Binder design against ferrous iron transport protein A

The target is ferrous iron transport protein A from Comamonadaceae: MTLDQWPSHVPARVRELARPSSQDLRDLVLRLTEIGFVPGEVVHIMATGLLGREPLAVRLGHTTFALRQREAQLVDVEALDAGVAGPGREWP

The starting design is an 85-residue minibinder: GFNANSGFIISIKFPEDGSITATLEDEDGNKIKLSQPSKDFDKLEEEGSKVLDRKKKKAKSEKERELYEEAEETFKELLEILKNQ

The two are predicted to dock like this:
Amino acid sequence: MTLDQWPSHVPARVRELARPSSQDLRDLVLRLTEIGFVPGEVVHIMATGLLGREPLAVRLGHTTFALRQREAQLVDVEALDAGVAGPGREWP
Amino acid sequence: GFNANSGFIISIKFPEDGSITATLEDEDGNKIKLSQPSKDFDKLEEEGSKVLDRKKKKAKSEKERELYEEAEETFKELLEILKNQ
Repeated sequence: MTLDQWPSHVPARVRELARPSSQDLRDLVLRLTEIGFVPGEVVHIMATGLLGREPLAVRLGHTTFALRQREAQLVDVEALDAGVAGPGREWP
Repeated sequence: GFNANSGFIISIKFPEDGSITATLEDEDGNKIKLSQPSKDFDKLEEEGSKVLDRKKKKAKSEKERELYEEAEETFKELLEILKNQ
């Protein structure tokens, strides 16, 4: 499922980015990767714009990005399971 | 349009010291600071809008002008969303 279709306030994990079919799409995928949308990263949609689905306010770490639908549709995400092993807060 | 990479990406960082910074990233990955770091959303909006207005007025093409106009609208909407969180 793509990030632009993901429900607000539900955390998601980036699974992969779209396979680019053009140079422009490849450049956009690279921009998204460079700003932190990489496999395994946790994100969530904080809100969307007043009259539509844009911009999506997407939280990633300490940064909130305003993404358009054309950007968010390139990010494939999956559900983040509760109690995910890997966050370093819990003792072994 | 047919240029999928066109447009600016607006981001707002919340570092641990609580000061909020806003950045515009262009199509080439260049980052422009939209304001001084601040804890005041209204100040961030005012300063960032002035930066974007100046860029829009100095734009060398209608496409560039439209990109900055879109960025200003997006920036204001993002700040409103965050201010109400």

All structures and binding outcomes here are computed from models of the complex, not measured.

The first design changes the binder by I10D, E27A and E70V. Binder I10 pairs its backbone with target A66, E27 grazes target R31, and E70 forms a salt bridge with target R68. The calculation strongly disfavors the combination and finds no reliable bound arrangement. A charge in the pairing strand or the loss of the salt bridge could each be responsible.

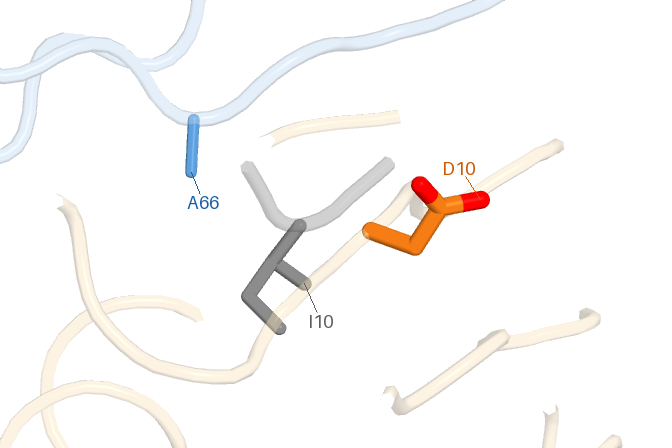
I10D near target A66, with the old side chain gray, the new one orange and target residues blue. These views use one predicted model apiece and draw its polar contacts as dashes; the description keeps to bonds found in a majority of the models.

Again from the start come S6P, G7R and I9V. The binder's loop residues S6 and G7 make backbone hydrogen bonds to target R70 and R31, respectively, while I9 rests against target R31 and I35. This design is predicted to bind far more weakly and has no dependable pose. Proline may constrain the loop, arginine may be repelled by the target's arginines, and valine may be too short.

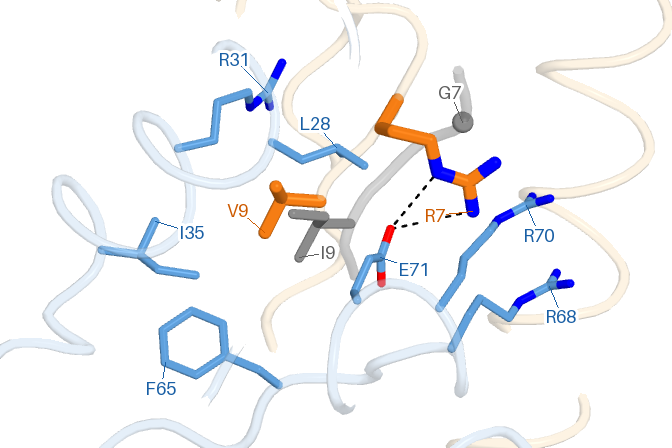
I9V and G7R near target L28, R31, I35 and R70.

D53E lengthens an acidic residue in the binder's first helix that has no lasting contact with the target. Predicted binding is essentially unchanged, so the starting design remains the current lead. The glutamate also stays clear of the interface.

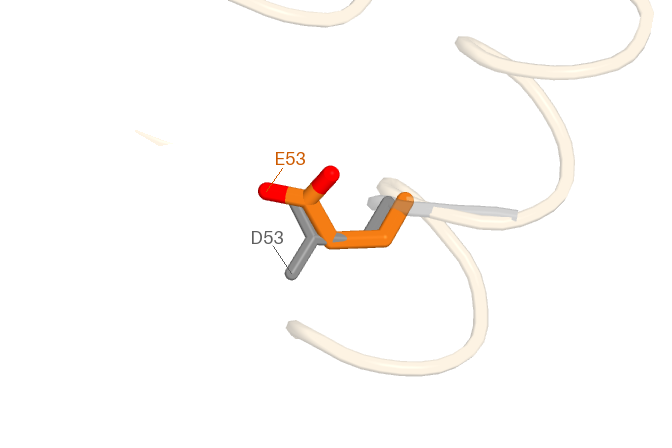
D53E, with the old binder laid onto the new pose and no target residue close enough to draw.

Another design combines D53E with A4L and F14Y. Binder A4 lies against target D24 and L25, and F14 pairs its backbone with target H62. The calculation disfavors it. L4 now touches target L25, L28 and R70, while Y14 leans on target T64 instead of pairing with H62. Binder E25 loses its hydrogen bond to target R31, so the new packing may come at the expense of polar contacts.

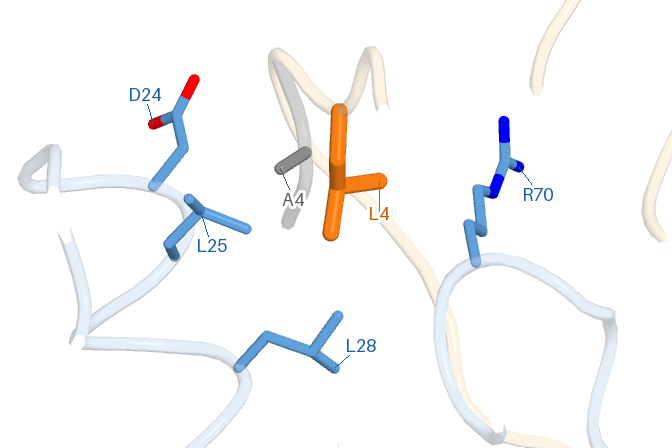
A4L with target D24, L25, L28 and R70.

G7P, E25R and E70S alter binder residues that hold target arginines: G7 and E25 make backbone hydrogen bonds to R31, and E70 pairs with R68. E25 also sits near the like charge of target E34. Weaker binding is predicted. P7 touches target L28 and R25 touches target R31 and I35, but those hydrogen bonds and the salt bridge are gone. Their loss probably outweighs any relief of repulsion.

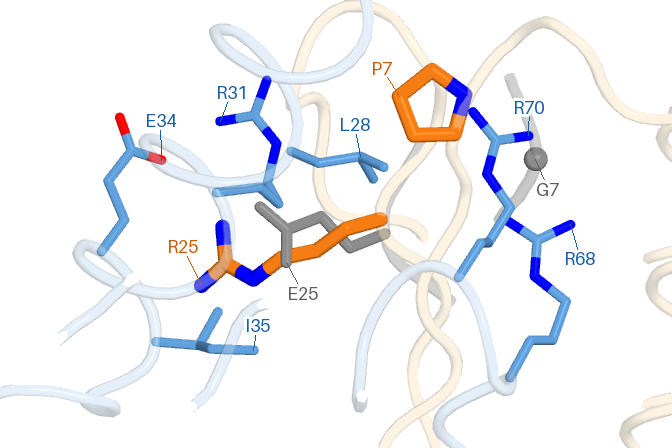
E25R and G7P with target L28, R31, E34 and I35.

Next come N5L, S6R and E25H. Binder N5 touches target D24, D27 and L28 and hydrogen-bonds to R31, while S6 bonds to target R70 and E25 to target R31. The calculation has no real preference, and the current lead stays. L5 makes only glancing contact, R6 meets target D24, and H25 meets target I35. A new backbone hydrogen bond from binder E27 to target R31 may help offset the losses.

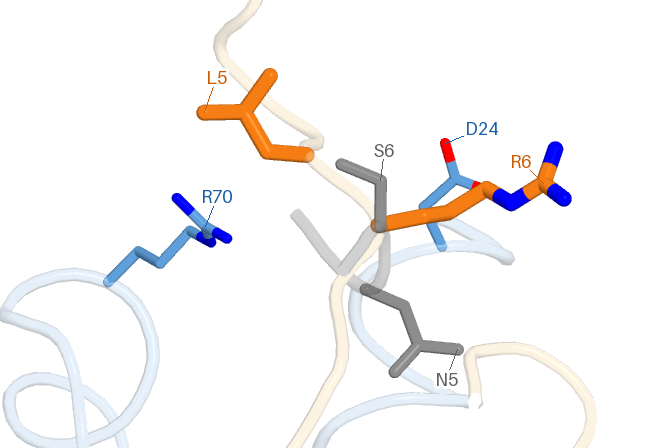
N5L and S6R near target D24 and R70, with the old binder laid onto the new pose.

G1S, N5K and S35T change the same well-connected N5 along with two binder residues that lack steady target contacts. This design is predicted to bind more tightly and becomes the current lead. K5 forms a salt bridge with target D24, and binder S6 gains a hydrogen bond to target R31, although F14 loses its pairing with target H62. S1 and T35 remain off the interface. Charge complementarity is a plausible reason, but N5K is not tested alone.

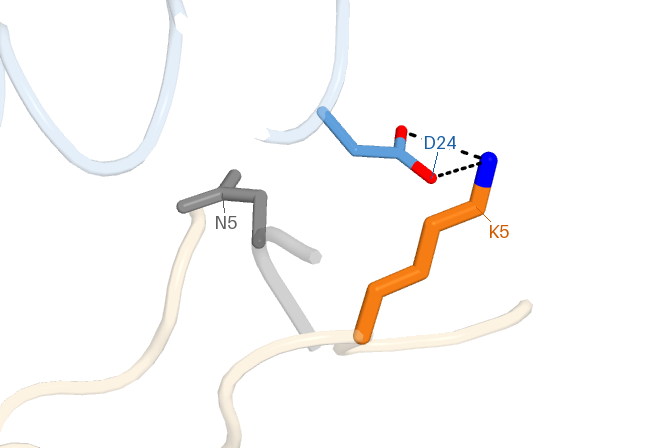
N5K beside target D24, with the old binder laid onto the new pose.

On this lead, I9N replaces the isoleucine lying against target R31 and I35. The change is strongly disfavored by the calculation, which settles on no credible complex. A polar amide is probably a poor partner for I35 and the hydrocarbon stem of R31.

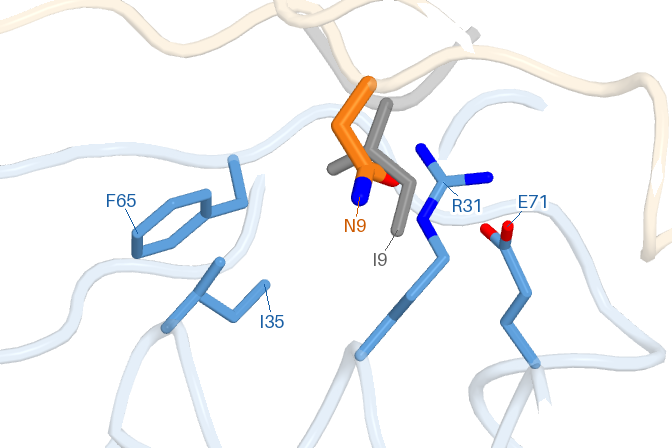
I9N near target R31, I35, F65 and E71.

E25L, E27M and E77M replace binder glutamates with hydrophobic residues. E25 hydrogen-bonds to target R31 through its backbone, E27 rests on R31, and E77 touches target P55. The design is predicted to bind more weakly. M27 spreads across target D27, L28 and R31, M77 keeps the P55 contact, and L25 only brushes the target. Binder S6, G7 and L25 all lack their former hydrogen bonds to R31, which suggests that added hydrophobic surface cannot replace that network.

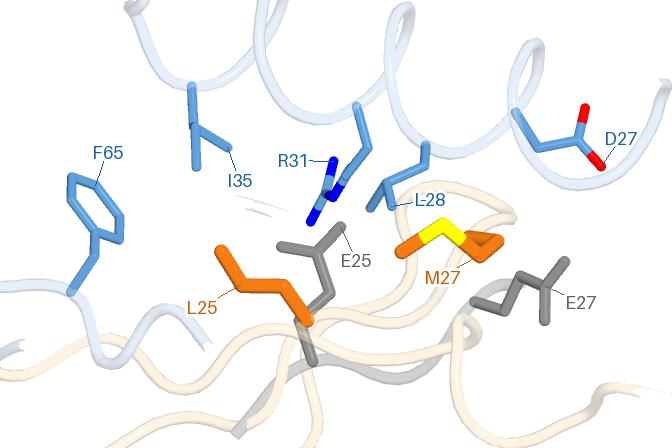
E27M and E25L with target D27, L28, R31, I35 and F65.

The following design carries I12V, E27G and K31E. Binder I12 pairs its backbone with target T64, E27 touches target R31, and K31 has no steady partner. The calculation favors the current lead over it. V12 keeps the pairing and adds packing on T64, G27 hardly reaches R31, and E31 stays off the target. The cost may lie elsewhere, since binder K5 loses its salt bridge and S6 its hydrogen bond to R31.

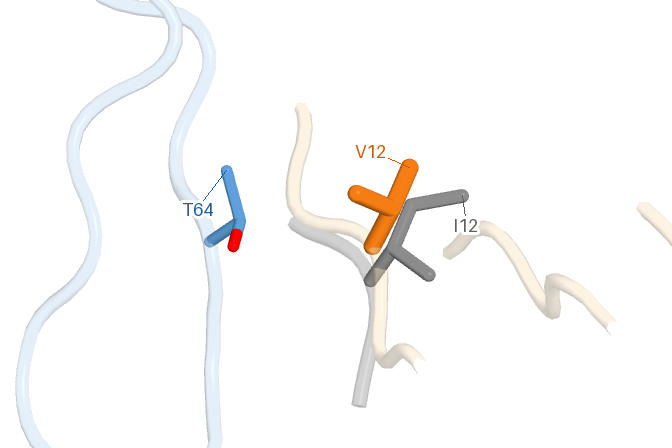
I12V beside target T64.

S6N changes only the binder serine that hydrogen-bonds to target R31. Predicted binding is far weaker. N6 lies against target R70 without making that bond. The small hydroxyl seems to suit this version of the loop, though size alone is no explanation, as arginine is tolerated here alongside N5L and E25H.

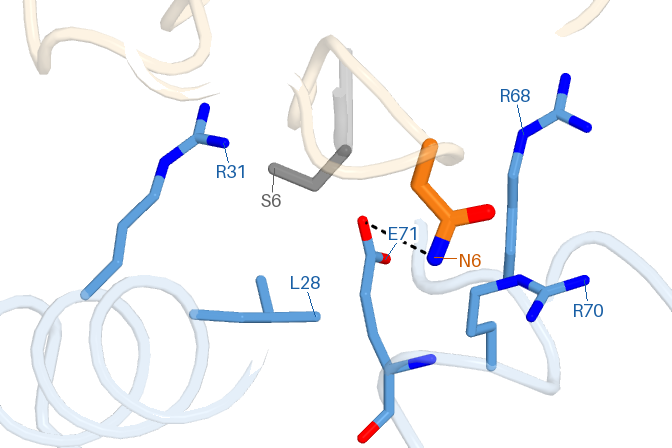
S6N among target L28, R31, R68 and R70.

S11T, E70D and E77N change the binder residues that meet target F65, R68 and P55, respectively. The calculation strongly disfavors the set and cannot place the binder with confidence. Threonine may crowd F65, or the shorter aspartate and asparagine may fall short of their partners.

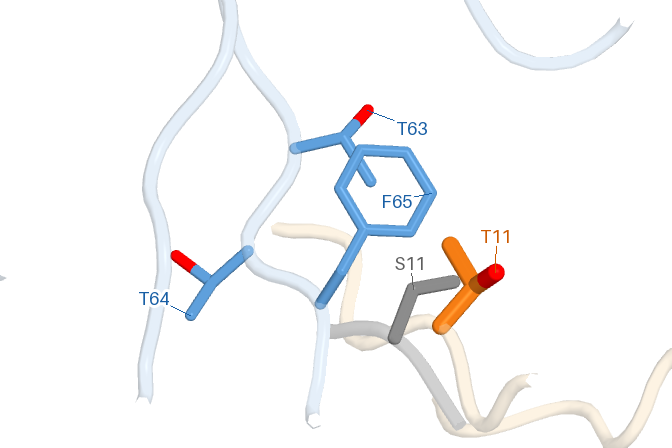
S11T near target T63, T64 and F65.

E27K, L78Y and Q85N follow. Binder E27 touches target R31, L78 sits on target A57 and A66, and Q85 rests on target M46. This design is predicted to bind much more weakly, with no trustworthy pose. A lysine beside R31 and a tyrosine hydroxyl on a nonpolar patch are both possible causes.

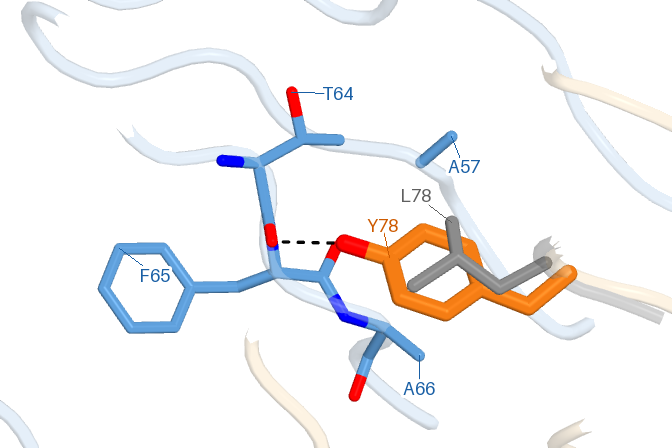
L78Y near target A57, T64, F65 and A66.

I9E puts an acid in place of the binder isoleucine that covers target R31 and I35. It is heavily disfavored by the calculation, and no convincing complex emerges. Although glutamate could in principle pair with R31, this result and I9N together suggest that the position needs nonpolar packing.

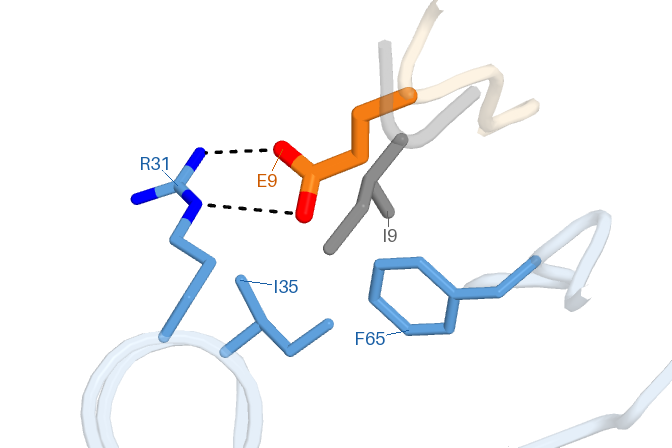
I9E near target R31, I35 and F65.

L78F enlarges the binder's helix residue over target A57 and A66. Tighter binding is predicted, and this design becomes the current lead. F78 keeps both contacts and extends to target T64 and F65. The ring probably fills the space above the small alanines more fully, and the gain comes even though binder K5 loses its salt bridge with target D24.

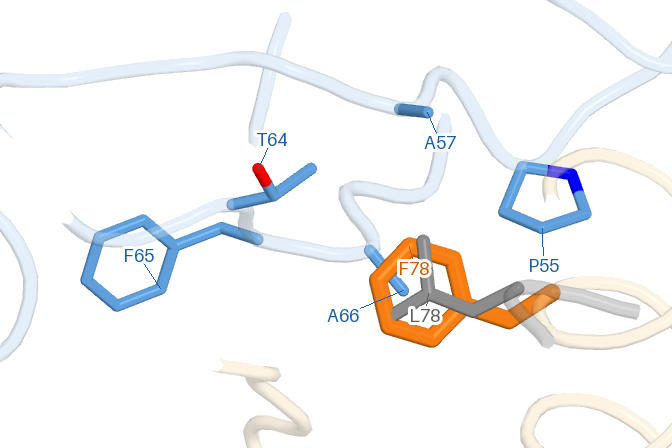
L78F with target P55, A57, T64, F65 and A66.

G7S, F14Y and E27G are then made together. Binder G7 hydrogen-bonds to target R31 through its backbone, F14 now has no steady contact, and E27 only skims R31. The calculation favors this design, making it the current lead. S7 keeps the backbone bond and adds a side-chain bond to R31, and binder A4 gains a backbone bond to R31 as D26 loses one. Y14 stays off the target and G27 scarcely touches it. Serine is the likeliest contributor, since F14Y and E27G each also appear in disfavored designs, but it is never isolated.

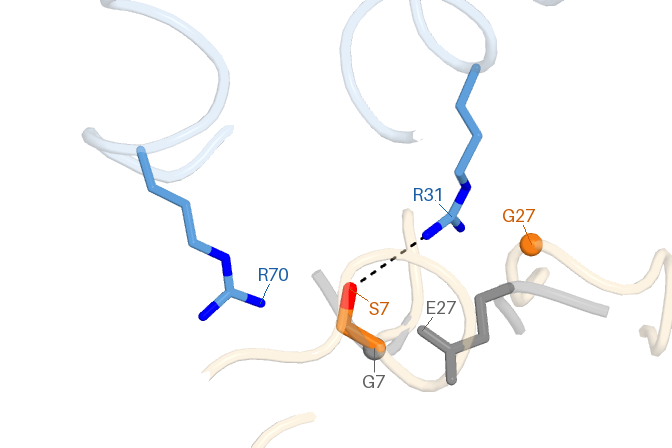
G7S and E27G near target R31 and R70.

This design is the best overall, with a confidently modeled interface and much tighter predicted binding than the start. It carries G1S, N5K, G7S, F14Y, E27G, S35T and L78F: SFNAKSSFIISIKYPEDGSITATLEDGDGNKIKLTQPSKDFDKLEEEGSKVLDRKKKKAKSEKERELYEEAEETFKEFLEILKNQ

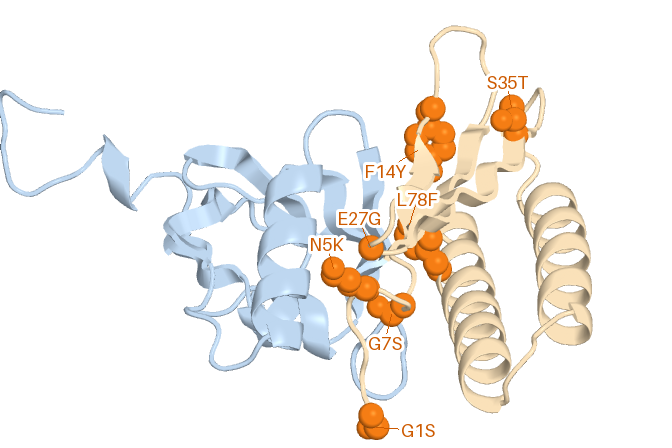
The final complex, with the target pale blue, the binder pale orange and side chains that differ from the start as orange spheres.

The predictions favor a binder that pairs a strand with the target's sheet, through the backbones of binder I10 and I12 with target A66 and T64, and packs a helix alongside. The clearest side-chain preferences are isoleucine at binder position 9, against target R31 and I35, and phenylalanine at 78, over target A57 and A66. Binder I81 extends that packing to target A47, T48 and P55.

The favored designs also surround target R31 with hydrogen bonds, supplied in the best one by binder A4, S7 and E25. Glutamate at binder position 70 complements target R68 and R70, and every design replacing it is disfavored, though always with other changes. Lysine at 5 suits the acidic area around target D24 and D27, but its salt bridge does not persist. The predictions argue against polar or acidic residues at 9, asparagine at 6 and, less directly, trading hydrogen bonds to R31 for extra hydrophobic contact.